# Reading a minibinder's interface with an ABC transporter

The binder covered a surface of helices, strands and loops on an ABC transporter from Bacillota, where leucines and tyrosines lay among arginines and aspartates. This 93-residue minibinder met it mainly through helices 1 and 4.

Target sequence: MGDIRFEGISKSFGGVAAVNGLNLTISEGEIYALLGHNGAGKTTTLRLLLGLLEPDDGTVTVFGSHPIKDGSTVRGMCGVLSEDVGLYESMTVLDNLMYYADIYGMSRAESDGRIDELLRTFAMQDKKRALVKGLSTGMSKKTALIRAMLHNPRILILDEPTNGLDPVSTADLRAMLLRLAKEQGTTIIMTTHNLEEVQKICDKITVLRHGQNIFTGLIAALEDSGHYMERGQFSLEKLYMELEQGAGRK

Starting binder: MKKEEREKIFELLEKFAREMLKRLKKKHPKLRKYFRKKFWKVFEKFKKNAVNPGDDELYNLLYELLEAVAENDIDLFFEYEFYAFLDRLARRA

Backbone model:
Amino acid sequence: MGDIRFEGISKSFGGVAAVNGLNLTISEGEIYALLGHNGAGKTTTLRLLLGLLEPDDGTVTVFGSHPIKDGSTVRGMCGVLSEDVGLYESMTVLDNLMYYADIYGMSRAESDGRIDELLRTFAMQDKKRALVKGLSTGMSKKTALIRAMLHNPRILILDEPTNGLDPVSTADLRAMLLRLAKEQGTTIIMTTHNLEEVQKICDKITVLRHGQNIFTGLIAALEDSGHYMERGQFSLEKLYMELEQGAGRK
Amino acid sequence: MKKEEREKIFELLEKFAREMLKRLKKKHPKLRKYFRKKFWKVFEKFKKNAVNPGDDELYNLLYELLEAVAENDIDLFFEYEFYAFLDRLARRA
């Protein structure tokens, strides 16, 4: 069983700390959420994990590999979906997927089989030859998630994955993520403002403020705690609001 | 690296760069002209093996292009895709 560890990680830009002595641990197979306001250090944390930034101090390990020293190994274990889906709109779904399979170094036989498997699994077979520019936002996000899964990553990194989705598409994406984590053991790390979805799907959360971990908790333990209750049920929104008001600051 | 593999990665990088330049045309037509000229020169050096995938000249130009498209907030996926190109070329797995 492996983990992802940040131990005393710091990174500054122009004298301003983006992360400051950050500690966190993510277990293999967890659905994990990194919460906080814009500027709290969420994206910087993801960049440090992926080896896209070198820390000023501290260490990051990703299932035993170092993101800077072993960067291609770490990034090869990861699939990424961000707020901008990054698909080539004038190409078909198939053309986009083949393009990225080439980047990952997959053979044609591997690519053909894997693409058809993923399209079937996520009910996108009828869009295989459709131009991306004609897809709904939800279908574009599904295509980008399929792209992220092409090379069968151990870690899926999602930056604002439900932003801009209607309720049906959000529920569809949620089902896809649960299936990947619970059935295939994929570790999922997301940043999001959608606390309702976090409460529904995530195992563990960390709240960042000014680049520091100010709270870490297991959703199941919080639900059993009797704290942060609204109408007799745990409310992540209530916990988050109390942290923002400084009640848990010290 | 085999010649065929180098040429394939070059084609992938060229397609990436063309898409980013297209995005600049809508927002920043003067910057698009600047990058198109610079990118063409660097890519010709790359074709002639005068610039390697890890050379600062190519990296800096592509990174600057990403920043221009993102308006100083480079999207995580685009930055990750850039490194995926580099990993493919270097085979540093």
């Amino acid at each position: 069983m492996g983990d992802i560890r940040f131990e005393g990680i710091s990174k500054s830009f122009g004298g301003v700390a983006a992360v400051n002595g950050l500690n966190l641990t993510i277990s293999e197979g967890e659905i994990y959420a990194l919460l906080g306001h814009n500027g709290a250090g969420k994206t910087t944390t993801l960049r440090l994990l992926l080896g896209l930034l070198e820390p000023d101090d501290g260490t990051v390990t990703v299932f035993g590999s170092h993101p800077i020293k072993d960067g291609s190994t770490v990034r090869g274990m990861c699939g990424v979906l961000s707020e901008d889906v990054g698909l080539y709109e004038s190409m078909t779904v198939l053309d986009n997927l083949m393009y990225y399979a080439d980047i990952y170094g997959m053979s044609r036989a591997e690519s053909d089989g894997r693409i058809d498997e993923l399209l079937r699994t996520f009910a996108m077979q009828d869009k295989k030859r459709a131009l991306v520019k004609g897809l709904s936002t939800g279908m574009s996000k599904k295509t980008a998630l399929i792209r992220a899964m092409l090379h069968n990553p151990r870690i899926l990194i999602l930056d604002e994955p439900t932003n801009g989705l209607d309720p049906v598409s959000t529920a569809d994406l949620r089902a896809m993520l649960l299936r990947l984590a619970k059935e295939q053991g994929t570790t999922i790390i997301m940043t999001t403002h959608n606390l309702e979805e976090v409460q529904k799907i995530c195992d563990k959360i960390t709240v960042l403020r000014h680049g520091q971990n100010i709270f870490t908790g297991l959703i199941a333990a919080l639900e059993d705690s009797g704290h942060y209750m609204e109408r007799g049920q745990f409310s992540l929104e209530k916990l988050y609001m109390e942290l923002e008001q400084g009640a848990g600051r010290k | 690296m085999k010649k065929e593999e180098r040429e394939k990665i070059f084609e992938l990088l060229e397609k990436f760069a063309r898409e980013m330049l297209k995005r600049l045309k809508k927002k920043h037509p003067k910057l698009r002209k600047y990058f198109r000229k610079k990118f063409w020169k660097v890519f010709e050096k790359f074709k002639k093996n005068a610039v390697n995938p890890g050379d600062d000249e190519l990296y800096n130009l592509l990174y600057e292009l990403l920043e221009a498209v993102a308006e100083n907030d480079i999207d995580l996926f685009f930055e990750y895709e850039f490194y995926a190109f580099l990993d493919r070329l270097a085979r540093r797995a």

Every structure, gain, loss and tie described here was computed rather than measured. Each trial mutated the working design, meaning the best binder so far.

## 1. Asp75Trp + Asp87Gly

Asp75, in the loop before helix 4, hydrogen-bonded to target Ser82. Asp87, on helix 4, touched target Ser72 and formed a salt bridge with target Arg75.

Against the working design, this variant lost heavily on predicted affinity and was dropped. It could not be placed reliably on the target, so contacts could not explain the loss.

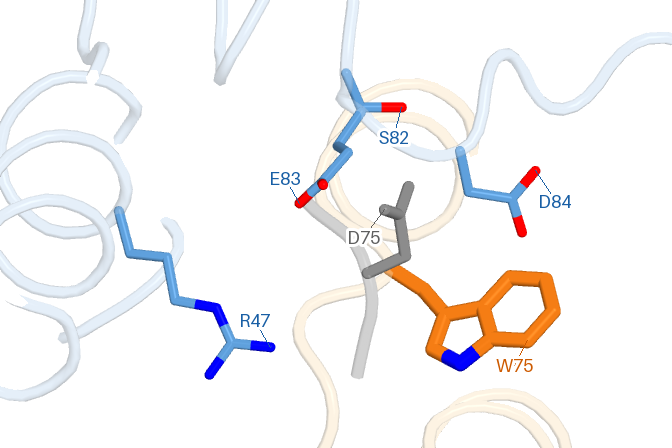
Asp75Trp, with the old side chain gray, the new one orange, and target residues including Arg47, Ser82 and Asp84 blue. The close-ups each come from a single predicted structure, whose polar contacts are dashed; the text goes by what most predictions agree on, which may be fewer bonds.

## 2. Leu76Ala + Glu79Asp

On helix 4, Leu76 nestled against target Leu46, Leu50 and Val80, while Glu79 paired with target Arg47 and touched target Leu52.

Incorporating these mutations was predicted to reduce affinity sharply, and neither was kept. No dependable binding arrangement emerged. The shorter side chains may have fallen short of their partners.

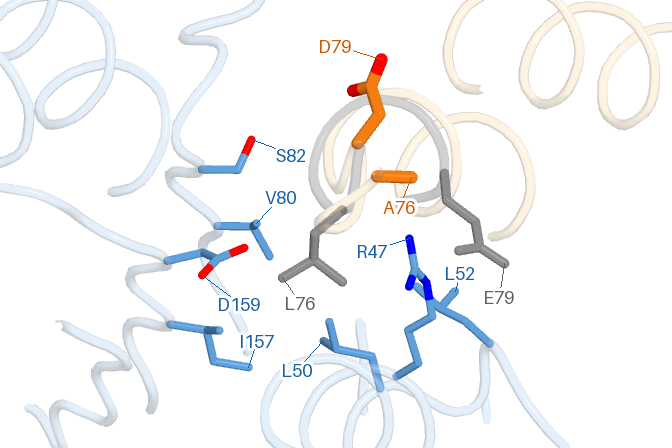
Leu76Ala + Glu79Asp, overlaid on the earlier pose, near target Arg47, Leu50, Leu52 and Val80.

## 3. Phe77Gln + Ala84Leu

On helix 4, Phe77 lay against target Val80, Gly86, Tyr100 and Arg147, its backbone bonded to target Ser82. Ala84 only grazed target Ile103.

Modeling suggested that the binder gained affinity, and this variant became the working design. Gln77 hydrogen-bonded to the target's Tyr100, Arg147 and Ser82 backbone, while Leu84 reached target Tyr100, Ile103 and Tyr104. Satisfying polar groups and filling a hydrophobic gap could both have contributed.

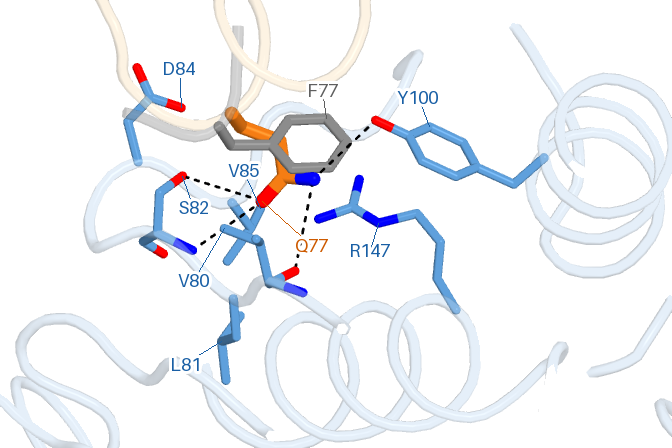
Phe77Gln among target Val80, Ser82, Tyr100 and Arg147.

## 4. Leu12Lys + Glu79Phe

Leu12, on helix 1, rested on target Tyr99, Asp102 and Ile103. Glu79 held its salt bridge to target Arg47.

The mutated binder was a much weaker predicted hit than the working design and was discarded. Lys12 paired with target Asp102, but binder Lys8 lost that same partner. Phe79 lay against target Arg47 and Leu52. Losing hydrophobic packing at one position and a charge pair at the other probably outweighed these new contacts.

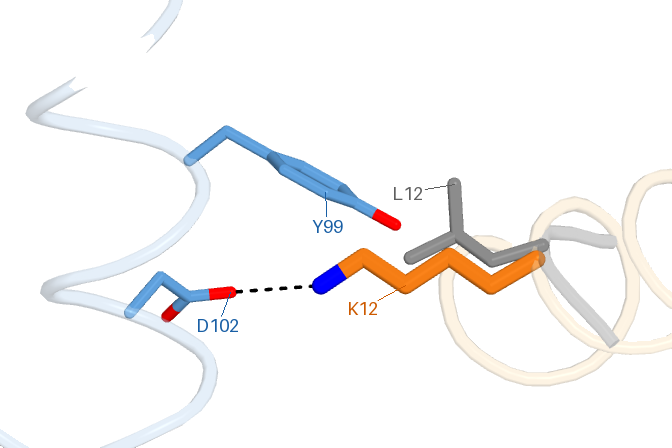
Leu12Lys beside target Tyr99 and Asp102, with the old binder overlaid on the new pose.

## 5. Phe46Met + Arg88Met

Phe46, on helix 2, had no persistent target contact. Arg88, on helix 4, hydrogen-bonded to the backbone of target Asp102 and Ile103.

In terms of predicted binding, the pair was neither a gain nor a loss, so the working design stood. Met46 stayed off the interface, and Met88 only brushed the arginine's former partners. Binder Arg91 picked up a bond to the target's Ile103 backbone, perhaps compensating.

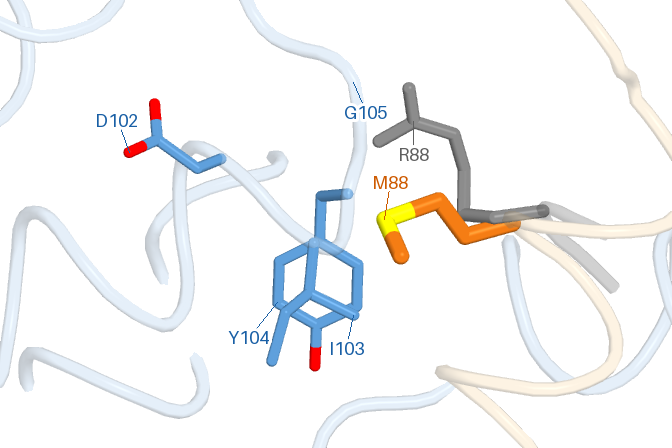
Arg88Met near target Asp102, Ile103, Tyr104 and Gly105.

## 6. Leu12Glu + Leu84Thr

Leu12 contacted target Tyr99, Asp102 and Ile103, and Leu84 covered target Tyr100, Ile103 and Tyr104.

Against the working design, the variant lost badly on computed affinity and was set aside. Glu12 scarcely reached target Tyr99, and Thr84 kept only target Tyr104. The polar replacements probably left this largely hydrophobic patch poorly covered.

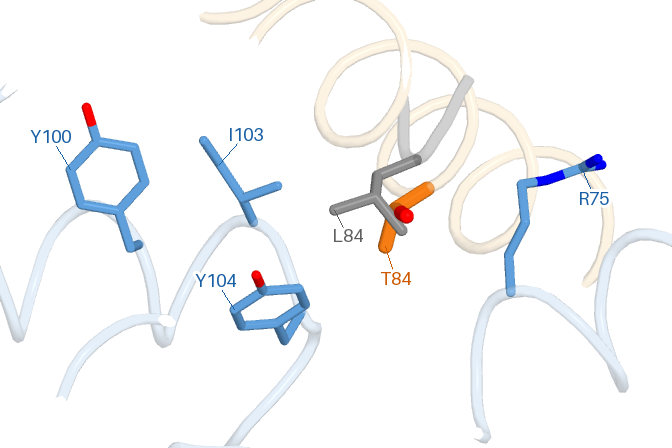
Leu84Thr with target Arg75, Tyr100, Ile103 and Tyr104.

## 7. Gln77Arg + Glu79Leu

Gln77 hydrogen-bonded to target Ser82, Tyr100 and Arg147, and Glu79 paired with target Arg47.

Incorporating both mutations greatly reduced modeled affinity, leaving the working design unchanged. Arg77 bonded to the target's Asp84 backbone but brought positive charge close to target Arg147. Leu79 merely skimmed target Arg47 and Leu52. Repulsion and the missing salt bridge were both plausible causes.

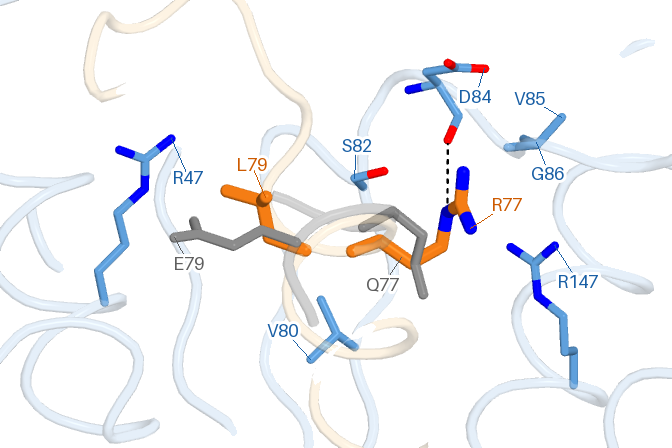
Gln77Arg + Glu79Leu with target Arg47, Val80, Asp84 and Arg147.

## 8. Glu79Tyr + Asp87Gln

Glu79 and Asp87 formed salt bridges with target Arg47 and Arg75, respectively.

Modeling suggested a large loss of affinity, and the mutations were not retained. Tyr79 leaned on target Arg47 and Leu52, bonding to the latter's backbone. Gln87 touched target Ser72 and hydrogen-bonded to target Arg75. Neutral contacts were apparently poor substitutes for charge pairs, although binder Tyr80 and Glu81 also lost hydrogen bonds.

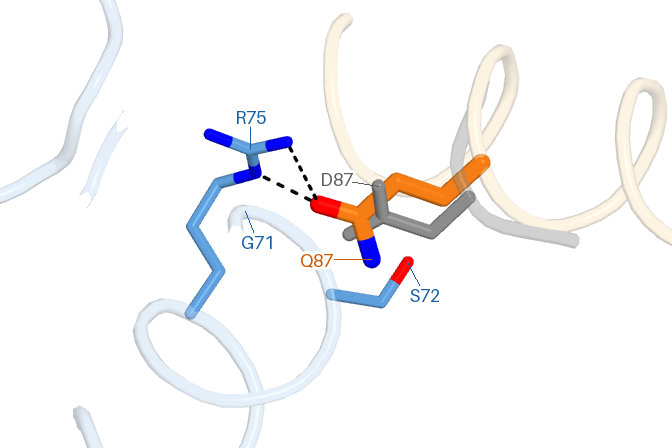
Asp87Gln beside target Gly71, Ser72 and Arg75.

## 9. Leu12Val + Glu79Gln

Leu12 spanned target Tyr99, Asp102 and Ile103, while Glu79 engaged target Arg47 and Leu52.

This binder was a far weaker predicted hit, so the working design remained. Val12 only grazed target Tyr99. Gln79 hydrogen-bonded to the target's Arg47 and Leu52 backbone. Though conservative, the mutations removed reach and charge, either of which may have mattered.

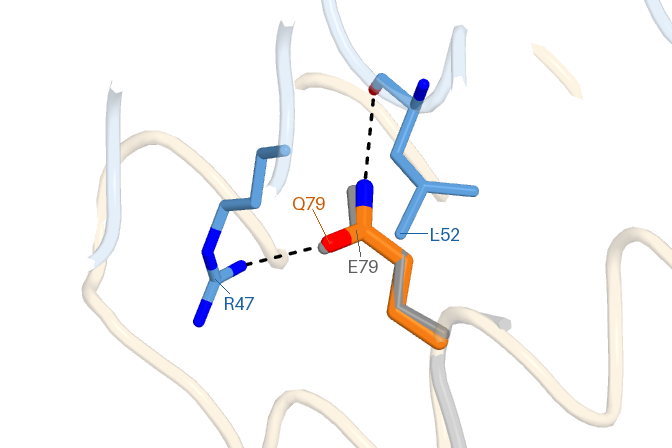
Glu79Gln with target Arg47 and Leu52.

## 10. Phe78Ser + Glu81Val

On helix 4, Phe78 touched target Gly86. Glu81 hydrogen-bonded to target Tyr88, Tyr99 and Tyr100 and contacted target Ile103.

In terms of computed binding, the variant was about level with the working design and was not adopted. Ser78 made no lasting contact, while Val81 sat against target Tyr100 and Ile103. The glutamate's hydrogen bonds may have been worth little overall, or new helix 1 contacts with target Met91 and Tyr99 may have offset their loss.

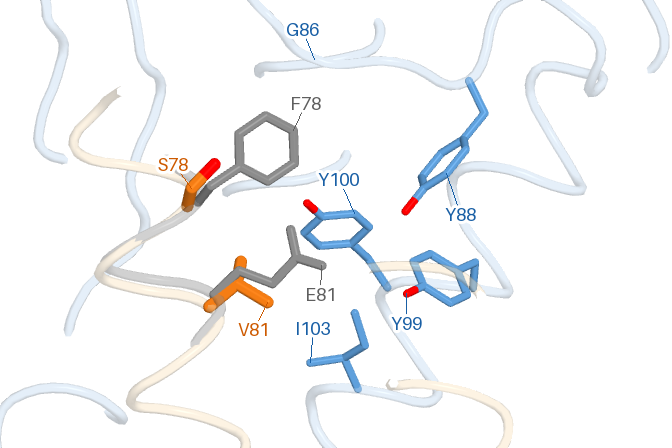
Phe78Ser + Glu81Val near target Gly86, Tyr88, Tyr99, Tyr100 and Ile103.

## 11. Leu12Glu + Glu81His

Leu12 lay across target Tyr99, Asp102 and Ile103, and Glu81 bonded to the target's tyrosine cluster.

Against the working design, the variant lost by a wide margin on predicted affinity and was dropped. Glu12 sat near the likewise negative target Asp102, and His81 retained only packing with target Tyr100. Trials 6 and 10 cast suspicion on Glu12, but histidine might have carried its own penalty.

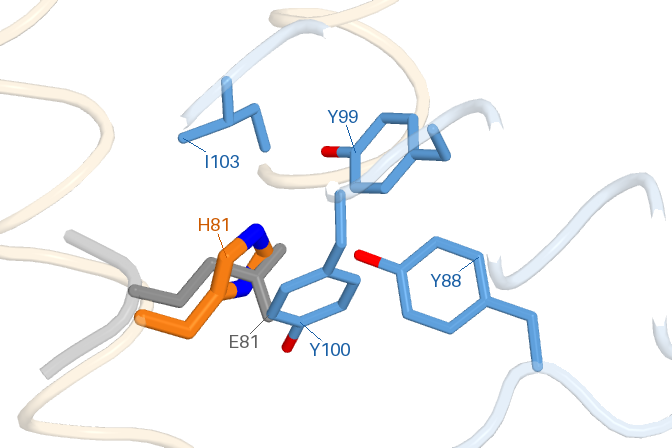
Glu81His among target Tyr88, Tyr99, Tyr100 and Ile103.

## 12. Lys8Val + Asp87Asn

Lys8, on helix 1, formed a salt bridge with target Asp102, as Asp87 did with target Arg75.

Incorporating the pair was predicted to reduce affinity steeply, and the working design was kept. Val8 lost steady contact, while Asn87 touched target Ser72 and hydrogen-bonded to target Arg75. Binder Arg23 also lost its bridge to target Asp84, so weaker electrostatic pairing was a likely cause.

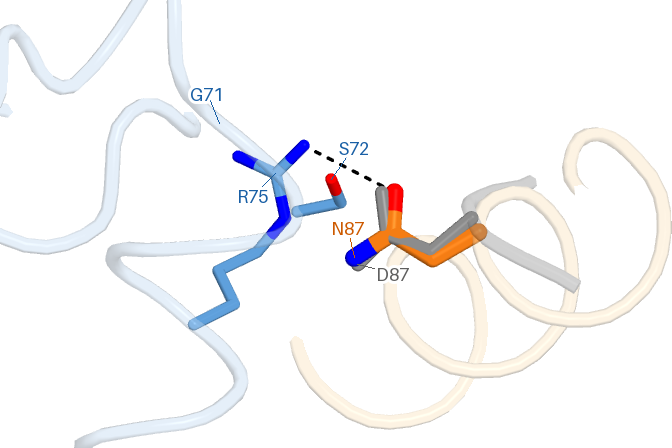
Asp87Asn beside target Gly71, Ser72 and Arg75.

## 13. Phe10Ala + Tyr83Gly

Phe10, on helix 1, made no regular target contact. Tyr83, on helix 4, lay against target Leu52 and Arg75 and bonded to that leucine's backbone.

Modeling suggested that the binder gained affinity, and both mutations entered the working design. Ala10 remained off the interface, while the Gly83 backbone hydrogen-bonded to target Arg75. On binder helix 3, Leu66 and Ala70 now reached target Leu52 and Leu53, respectively. Removing the tyrosine ring may have let this helix approach, though Phe10Ala could have helped indirectly.

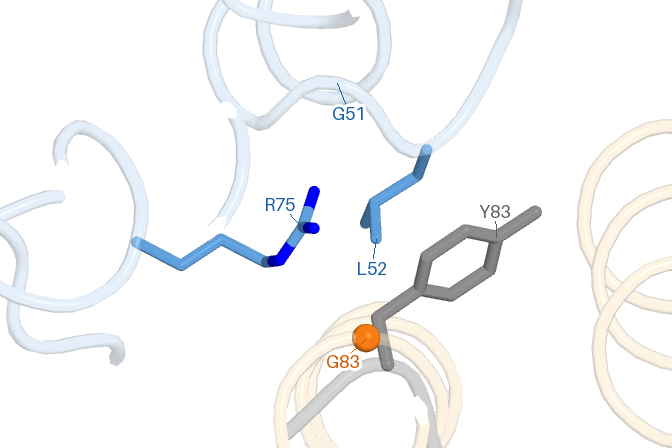
Tyr83Gly with target Gly51, Leu52 and Arg75.

## 14. Leu12Met + Asp73Val

Leu12 contacted target Tyr99, Asp102 and Ile103, its backbone bonding to that tyrosine. Asp73, in the loop before helix 4, formed a salt bridge with target Arg47.

The resulting binder was a much weaker computed hit than the working design and was discarded. Met12 kept the packing partners but lost the hydrogen bond, Val73 disengaged, and helix 3 lost its contacts with target Leu52 and Leu53. Loosening around target Arg47 may have been responsible, but methionine could not be cleared.

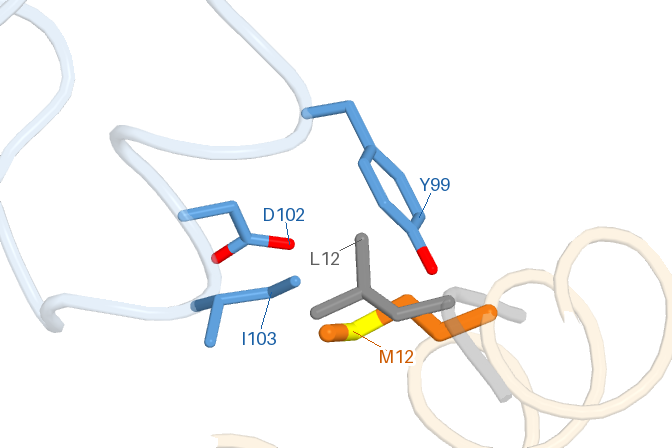
Leu12Met against target Tyr99, Asp102 and Ile103.

## 15. Lys15Arg + Tyr80His

Lys15, on helix 1, touched target Tyr88, Met91 and Tyr99. Tyr80, on helix 4, sat among target Leu50, Arg75, Val80 and Tyr104, hydrogen-bonding to that tyrosine and the target's Arg75 and Cys78 backbone.

In terms of predicted binding, this was a step backward, and the working design stood. Arg15 kept only target Tyr99. His80 preserved the backbone bonds but no longer reached target Tyr104. Reduced coverage at either position could have explained the decline.

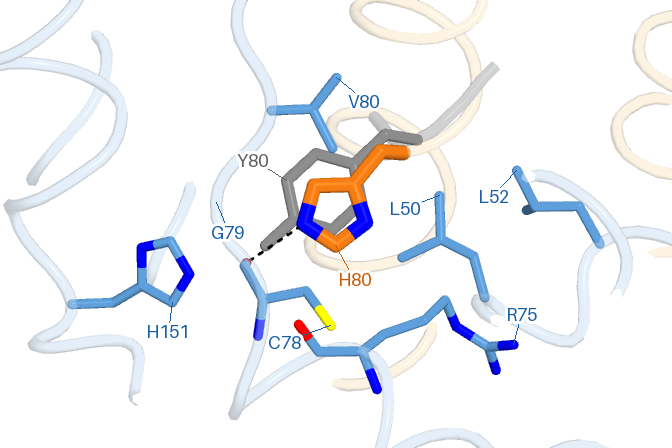
Tyr80His among target Leu50, Arg75, Cys78 and Val80.

## The final design and what the target favored

The best design carried Phe10Ala + Phe77Gln + Tyr83Gly + Ala84Leu, from trials 3 and 13. It was predicted to bind far better than the start, with a confidently modeled interface.

Final binder: MKKEEREKIAELLEKFAREMLKRLKKKHPKLRKYFRKKFWKVFEKFKKNAVNPGDDELYNLLYELLEAVAENDIDLQFEYEFGLFLDRLARRA

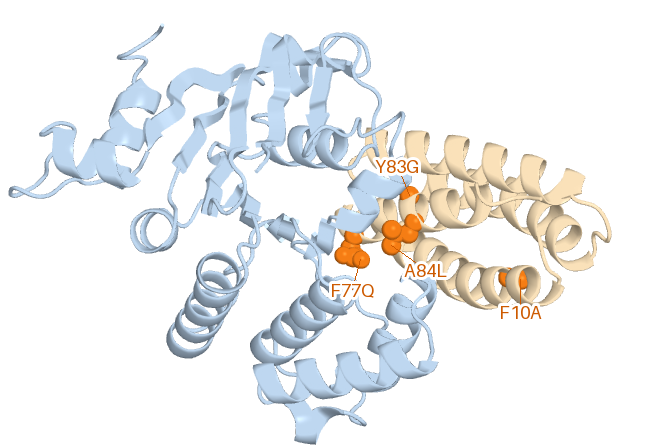
The final complex, with the target pale blue, the binder pale orange, and side chains that differ from the start as orange spheres.

Because mutations came in pairs, preferences at single positions remained inferences. Along binder helix 4, the predictions favored hydrophobic leucines at 76 and 84, a tyrosine at 80 that both packed and hydrogen-bonded, neutral polar glutamine at 77 facing target Arg147, and glycine at 83. On helix 1, they favored Leu12 against target Tyr99 and Ile103, with Lys15 nearby.

Around this core, they favored complementary charges: binder Asp73 and Glu79 for target Arg47, binder Asp87 for target Arg75, and binder Lys8 for target Asp102. Binder positions 46, 78 and 88 tolerated the replacements tried, and 81 tolerated valine. The changes to avoid, by these predictions, were neutralizing those charges, shortening Leu76 or Glu79, replacing Leu12, and placing bulk at 75, positive charge at 77 or a small polar side chain at 84.